# Mutating a minibinder against a HEPN domain-containing protein

The target, a HEPN domain-containing protein from Eubacteriales: MKDDKLTGDYRVCVNEADAFLSVAKYCVRSIEDFLGGKMYPFAVNISFACELYLKAVMIRRSTGSEYVRGHDLKQLFESLEAGDRDEIRQMYEKKCPVPLEQLLEESGKAFEEWRYALEKAASINVTGILAFAEVLQSFVKKYSENS

The starting design, a 75-residue minibinder: MEKPDANISIEIEDGKLVLVIETPDGLIIRVLGENKYEVYLPNDPEPIDIEDPDDIEELKKLVEELLKKYVFKNQ

Modelled complex:
Amino acid sequence: MKDDKLTGDYRVCVNEADAFLSVAKYCVRSIEDFLGGKMYPFAVNISFACELYLKAVMIRRSTGSEYVRGHDLKQLFESLEAGDRDEIRQMYEKKCPVPLEQLLEESGKAFEEWRYALEKAASINVTGILAFAEVLQSFVKKYSENS
Amino acid sequence: MEKPDANISIEIEDGKLVLVIETPDGLIIRVLGENKYEVYLPNDPEPIDIEDPDDIEELKKLVEELLKKYVFKNQ
């Protein structure tokens, strides 16, 4: 068991996630930015924000698993409590037609693999991962509203 | 409110980034460069290389509109 779980502060993860999401949106504000080489950094920064929001949910619930680590969004999402997963899925389905499970299977490793890999075909669903980040942001925002 | 009616992805092919847009009509637009576009019609596995400058300009405008609508959204 991790002795430091009680000292964790989910708000640190939320603040960091908000920062990465804000940087991505601020730095890519036109088609010229996007097509001019910022598509990949945009998607990677949003994926990292998703990771940090998911970790904030884990810290808030104290339900994190010692064997769930790293950057795979599918594994992080699957480690959440079922009620949280269901609520996040419902919120996401209102914003994106691609099923969340498919998004996570196809795009959930973007931060881990795309940071170092140009050797093989890979894909990241930009509209899906952006929708997921915004849903997660809305989800964790409720914590500060309810204390 | 209704779900977004287009899907935008990034693919890596042979070390190159490709922007991929799927429209609600099932059209797939692949942007491989500033003036290099491929279009897949619904249910047709063979792409159409777009060479006509006027058609390329129309595709650029469509791509810009979709990015503004679904990615930038006056963020």
């Amino acid at each position: 068991m991790k002795d430091d779980k009680l000292t964790g502060d989910y708000r640190v993860c939320v603040n960091e996630a908000d920062a990465f999401l804000s940087v991505a949106k601020y730095c890519v504000r036109s088609i010229e930015d996007f097509l001019g080489g910022k598509m990949y950094p945009f998607a990677v920064n949003i994926s990292f924000a998703c990771e940090l929001y998911l970790k904030a949910v884990m810290i808030r619930r104290s339900t994190g698993s010692e064997y769930v680590r790293g950057h795979d969004l599918k594994q992080l999402f699957e480690s959440l409590e079922a009620g949280d997963r269901d609520e996040i899925r419902q919120m996401y389905e209102k914003k994106c037609p691609v099923p969340l499970e498919q998004l996570l299977e196809e795009s959930g490793k973007a931060f881990e693999e795309w940071r170092y890999a140009l050797e093989k075909a890979a894909s990241i669903n930009v509209t899906g991962i952006l929708a997921f980040a915004e849903v997660l942001q809305s989800f964790v925002k409720k914590y500060s509203e309810n204390s | 409110m209704e779900k977004p009616d287009a899907n935008i992805s990034i693919e890596i092919e042979d070390g190159k980034l490709v922007l991929v847009i799927e429209t609600p009509d099932g059209l797939i637009i692949r942007v491989l460069g500033e003036n290099k576009y491929e279009v897949y019609l619904p249910n047709d596995p063979e792409p159409i290389d777009i060479e006509d400058p006027d058609d390329i300009e129309e595709l650029k405008k469509l791509v810009e509109e979709l990015l503004k609508k679904y990615v930038f959204k006056n963020q």

The site combined an exposed strand with a largely hydrophobic patch. The binder's first strand paired with the target through backbone hydrogen bonds to A122, I124, V126 and T127. Alongside this pairing, side chains from the binder's first two strands and its helix covered target I31, F34, M39, Y40 and W114.

All structures and binding effects described here were computed, not measured. Each round mutated the working design, meaning the best design found up to that point.

## 1. E2A and K3H

The paired mutations E2A and K3H scored about level with the starting design and were not kept. In the binder's N-terminal loop, position 2 made no lasting target contact as either residue. K3 had hydrogen-bonded to the backbone of target E93 and rested against K94 and P97. Histidine held none of these contacts, which suggested that they contributed little at this stage.

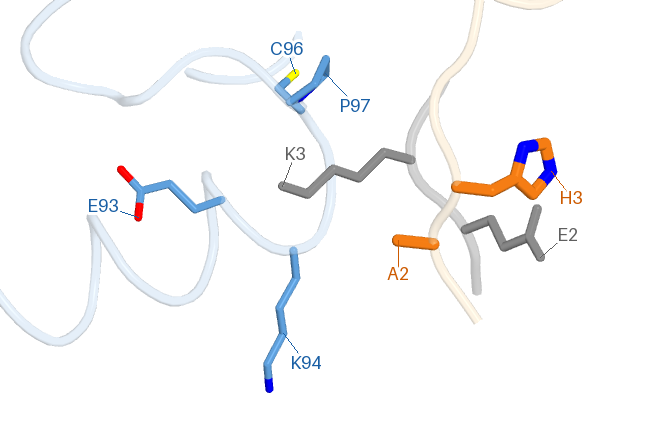
The K3H and E2A mutations near target E93, K94, C96 and P97, with old side chains in gray, new ones in orange and target residues in blue. Dashes in these pictures mark polar contacts in a single prediction; the description keeps to bonds found in a majority of the models.

## 2. I8R and L67W

Combining I8R with L67W gave a far poorer predicted binder. In the first strand, I8 had made backbone hydrogen bonds with target V126 and T127, while L67 in the helix lay against target I31 and F34. Neither replacement could be placed reliably. Added charge, added bulk or both may have disrupted the fit.

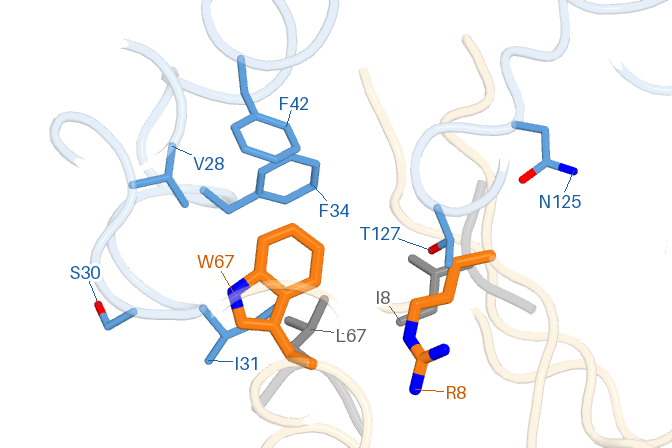
The I8R and L67W mutations, with target residues including I31, F34, N125 and T127.

## 3. K60I

K60I left the score essentially unchanged, and the working design stayed as it was. This helix lysine had only grazed target I31, and isoleucine formed no persistent contact. The position was probably too peripheral for a hydrophobic side chain to bury useful surface.

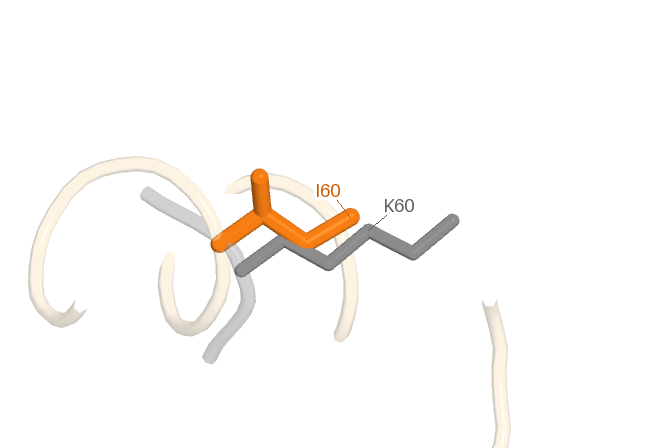
The K60I mutation, with no target residue near enough to be drawn.

## 4. F72H

With F72H, the design scored below the working design. From the loop after the helix, F72 had contacted target V28, R29, S30 and F34. Histidine retained V28 and R29 and hydrogen-bonded to the V28 backbone, but lost S30 and F34. Elsewhere, binder E11 and Y70 gained contacts with target S123 and T127, respectively, while binder K3 lost target E93 and P97. The larger, nonpolar ring apparently suited this surface better.

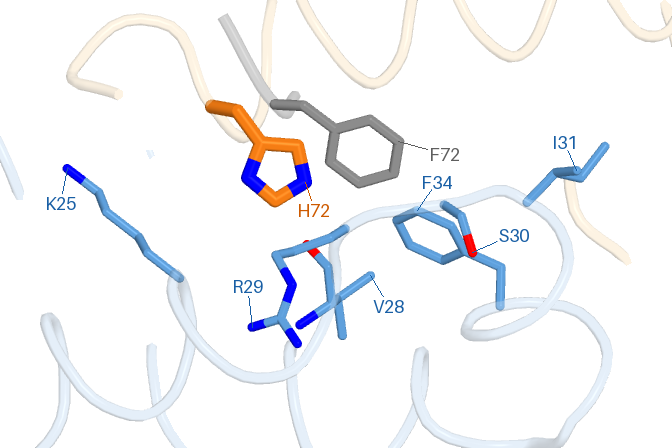
The F72H mutation beside target K25, V28, R29, S30, I31 and F34.

## 5. L67R

L67R made a poorer predicted binder. Leucine had covered target I31 and F34, whereas the arginine's position was uncertain. These nonpolar target side chains offered nothing to compensate a charged group for losing its surrounding water, a likely reason for the decline.

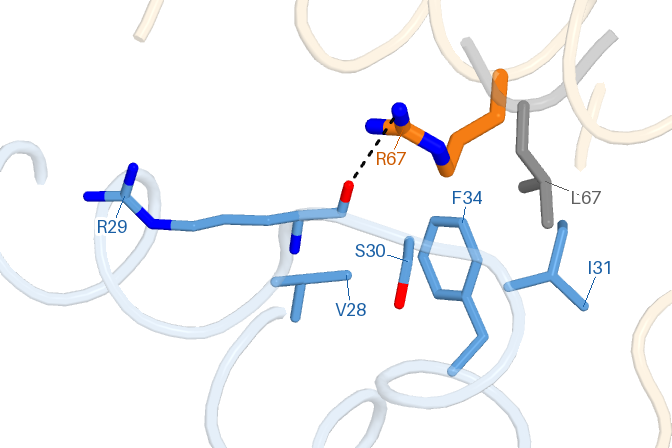
The L67R mutation with target V28, R29, S30, I31 and F34.

## 6. I8N

The I8N variant scored below the working design. Besides its backbone bonds to target V126 and T127, isoleucine had leaned against T127; asparagine had no well-defined placement. Backbone bonds can depend indirectly on the side chain: β-branched isoleucine favors an extended strand much more than asparagine does, so the mutation may have unsettled the pairing.

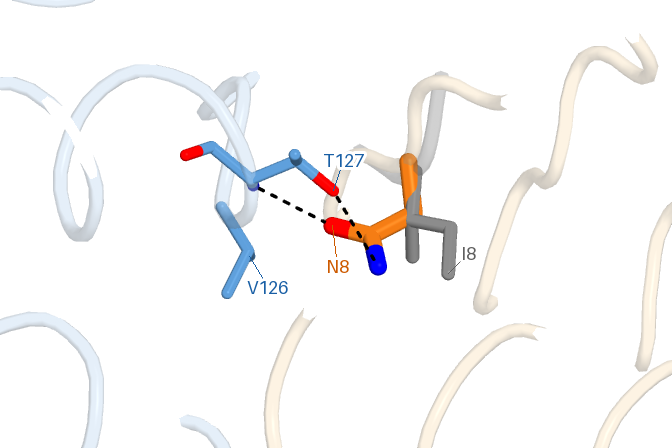
The I8N mutation next to target V126 and T127.

## 7. V63M

V63M produced neither a better nor a poorer predicted binder, so valine was retained. Both side chains reached from the helix to target I31. The position seemed to tolerate a longer hydrophobic residue, although the extra length found no new partner.

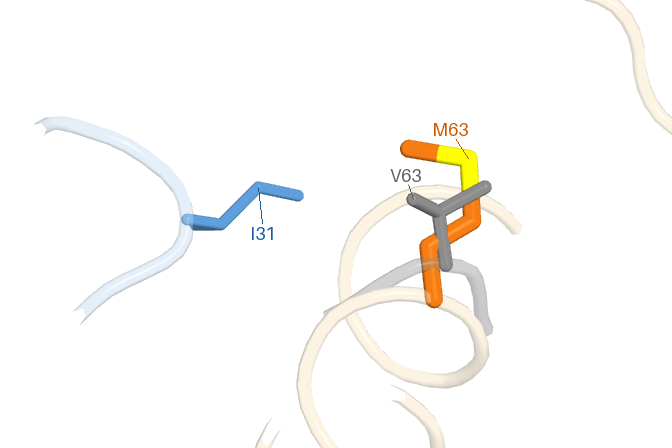
The V63M mutation beside target I31.

## 8. E11D

After E11D, the score was about the same, and the mutation was set aside. Glutamate in the first strand had only brushed target A122 and S123. The shorter aspartate kept the negative charge and hydrogen-bonded to S123. An exposed hydrogen bond often merely replaces one with water, which may explain the lack of benefit.

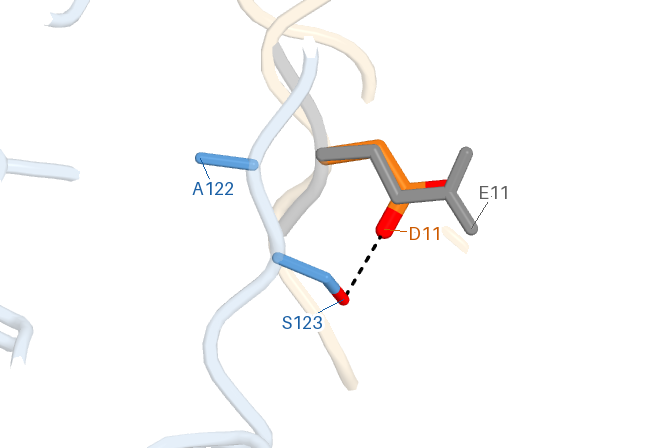
The E11D mutation with target A122 and S123.

## 9. I10D

I10D scored far below the working design. This first-strand isoleucine had nestled among target M39, W114 and V126 while its backbone paired with target I124. Aspartate could not be modelled with confidence. Burying a carboxylate in such nonpolar surroundings was probably costly, and its low strand propensity may have added to the penalty.

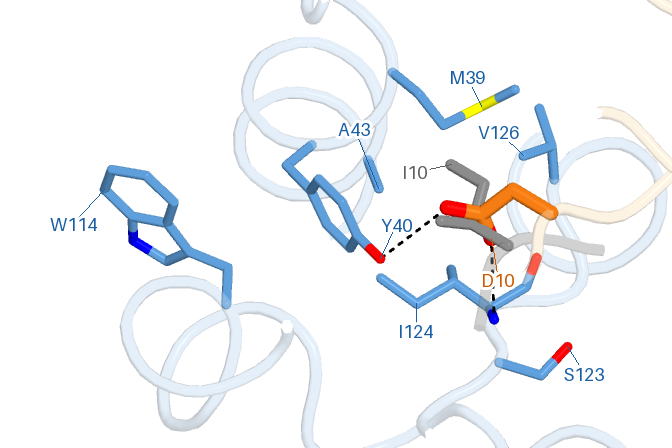
The I10D mutation amid target residues including M39, W114, I124 and V126.

## 10. I8W

A poorer predicted binder resulted from I8W. Whereas isoleucine had bonded through its backbone to target V126 and T127, tryptophan's placement was unresolved. Taken with I8N, this suggested that hydrophobicity alone was insufficient at position 8 and that size and shape also mattered.

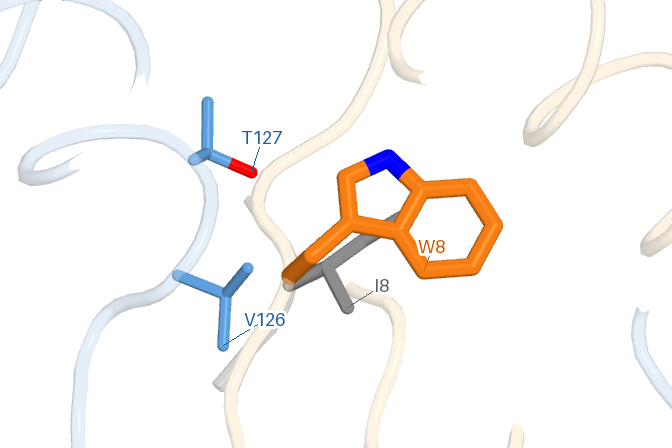
The I8W mutation alongside target V126 and T127.

## 11. L19T

L19T scored on a par with the working design and was not carried forward. In the second strand, leucine had touched target F34 and M39, whereas threonine touched L35. Binder L67 also gained target L35, binder K68 reached target I31, and binder K3 lost its hydrogen bond to target E93. The gains and losses may have roughly cancelled.

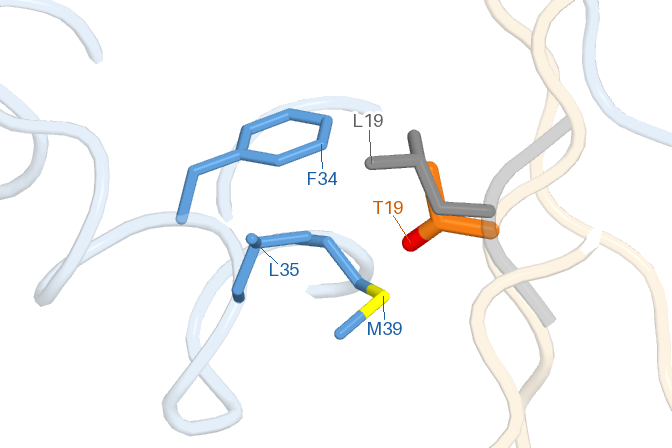
The L19T mutation near target F34, L35 and M39.

## 12. G15I

The design carrying G15I was a poorer predicted binder. G15, in the loop between the first two strands, had made only glancing contact with target L118, and isoleucine could not be located reliably. The contacts did not explain the loss. Possibly the turn needed backbone angles that glycine adopts more easily than a branched residue.

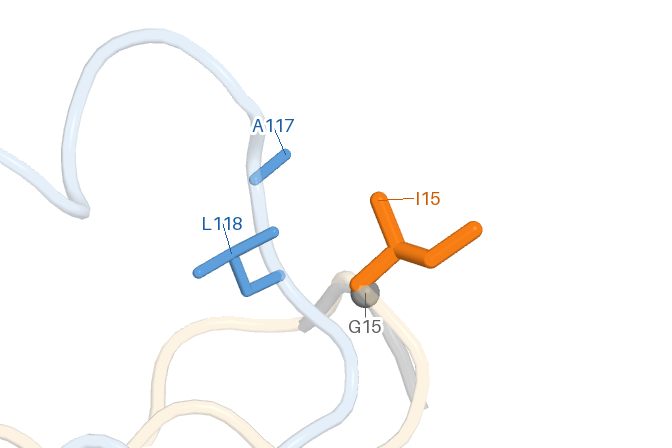
The G15I mutation with target A117 and L118.

## 13. I8Y and E64Y

Together, I8Y and E64Y scored far below the working design. I8 had paired with target V126 and T127, and E64 in the helix had rested on target I31; neither tyrosine had a dependable position. The result was consistent with a poor fit for aromatic rings at position 8, but the share due to each mutation remained unknown.

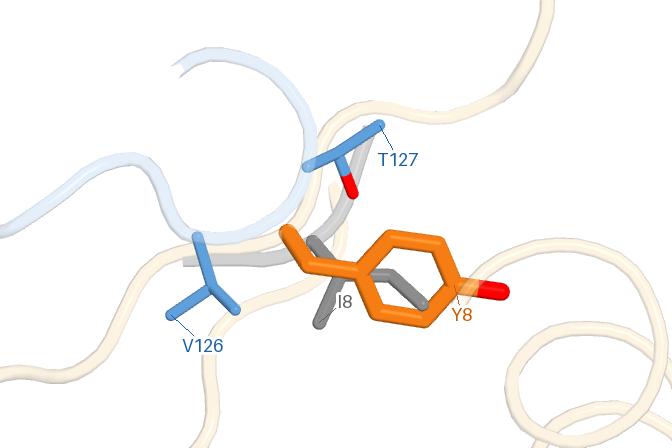
The I8Y mutation beside target V126 and T127.

## 14. I8K and L17T

I8K with L17T yielded a poorer predicted binder. Lysine preserved the backbone bonds to target V126 and T127 but lost isoleucine's packing against T127. In the second strand, position 17 exchanged target Y40 for M39. Binder N7 also lost its hydrogen bond to target T127, and binder K3 lost target E93 and P97. Keeping the backbone pairing was apparently not enough, though neither mutation could be blamed individually.

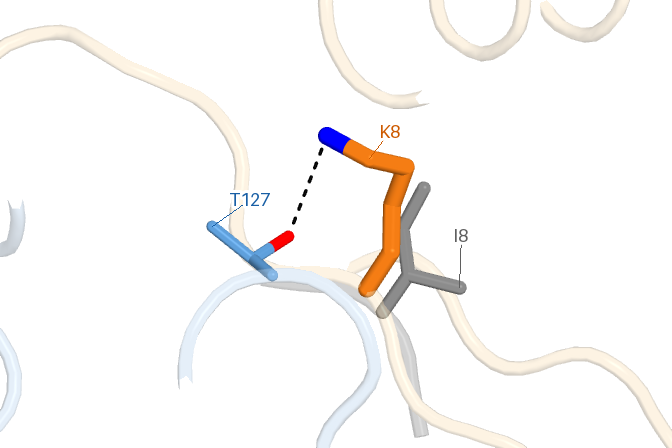
The I8K mutation next to target T127.

## 15. E11K

E11K scored above the working design, until then still the starting sequence, and was carried forward. Where glutamate had skimmed target A122 and S123, lysine lay against S123. Binder I10 traded target V126 for F34, binder L17 gained target L35 and M39, and binder V71 lost target F42.

Since E11D had made little difference, the benefit may have come from lysine's long aliphatic stem, the reversal of charge or the neighboring rearrangements. No salt bridge to the target appeared.

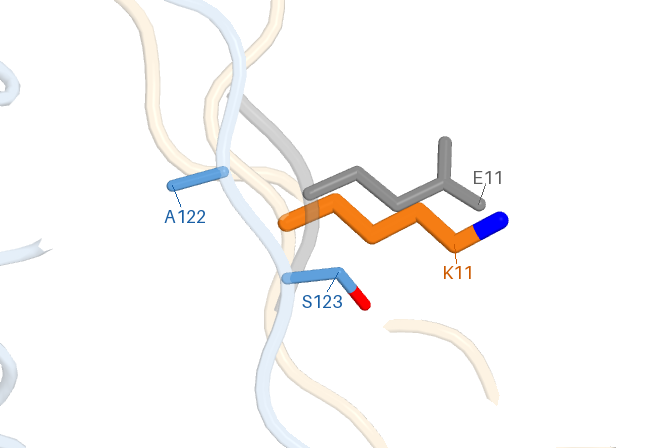
The E11K mutation alongside target A122 and S123.

## 16. P4M

Adding P4M gave a better predicted binder, which became the working design. Proline in the N-terminal loop had scarcely reached target K95 and P97. Methionine formed a backbone hydrogen bond with target K95 and settled against C96 and T127. Replacing proline frees the backbone and restores an amide hydrogen, which, together with the longer side chain, plausibly helped the loop fit the target.

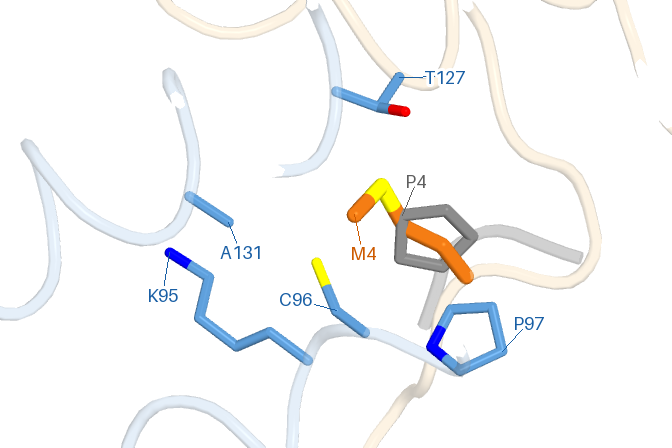
The P4M mutation with target K95, C96, P97, T127 and A131.

## 17. I10A and L17V

The combination of I10A and L17V scored above the working design, and both were kept. Alanine lost isoleucine's contact with target F34 but retained M39, W114 and the backbone bond to I124. Binder L17 had by now been touching target L35, G36, M39 and W114; valine kept L35 and M39. Binder V31, in the third strand, newly reached target L35.

Smaller nonpolar side chains may have let the sheet settle differently against the patch, although neither mutation was tested alone. The contrast with I10D suggested that nonpolar character mattered more than bulk at position 10.

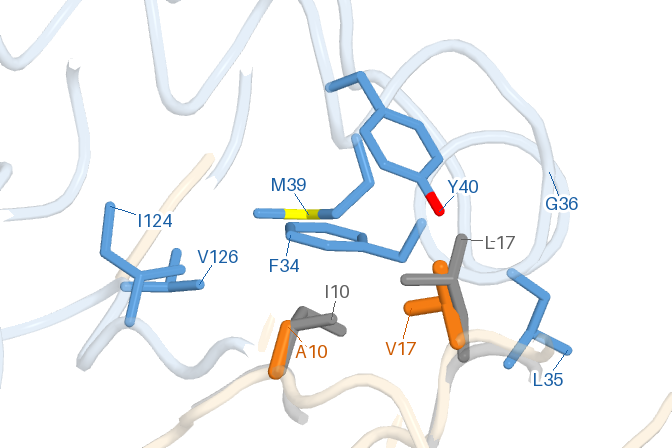
The I10A and L17V mutations among target residues including F34, L35, M39 and I124.

## The final design and the target's preferences

The best design overall carried P4M, I10A, E11K and L17V. It was a far better predicted binder than the starting design, and its interface was modelled with confidence.

The final sequence: MEKMDANISAKIEDGKVVLVIETPDGLIIRVLGENKYEVYLPNDPEPIDIEDPDDIEELKKLVEELLKKYVFKNQ

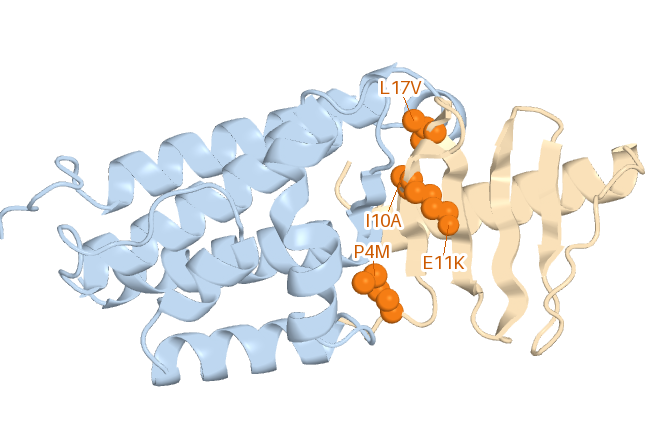
The whole final complex, with the target in pale blue, the binder in pale orange and the side chains that differ from the start as orange spheres.

The predictions favored a binder strand paired with the target's A122 to T127 segment through binder positions 8, 10 and 12, with N7 hydrogen-bonding to target N125 and T127. Position 8 did best as isoleucine, and every variant that replaced it scored lower. Position 10 suited a nonpolar residue facing target M39 and W114, with alanine sufficient when accompanied by valine at 17. Lysine was preferred to either acidic residue at 11, and methionine to proline at 4.

Beside the strand, the predictions favored hydrophobic cover for target I31, F34, L35 and M39, supplied by binder residues including V17, L67 and F72. Binder positions 19, 60 and 63 tolerated the mutations tried without gaining from them. The changes to avoid were aspartate at 10 and arginine at 67, both of which brought charge to nonpolar surfaces, along with polar or bulky residues at 8, histidine at 72 and isoleucine in place of the loop glycine at 15.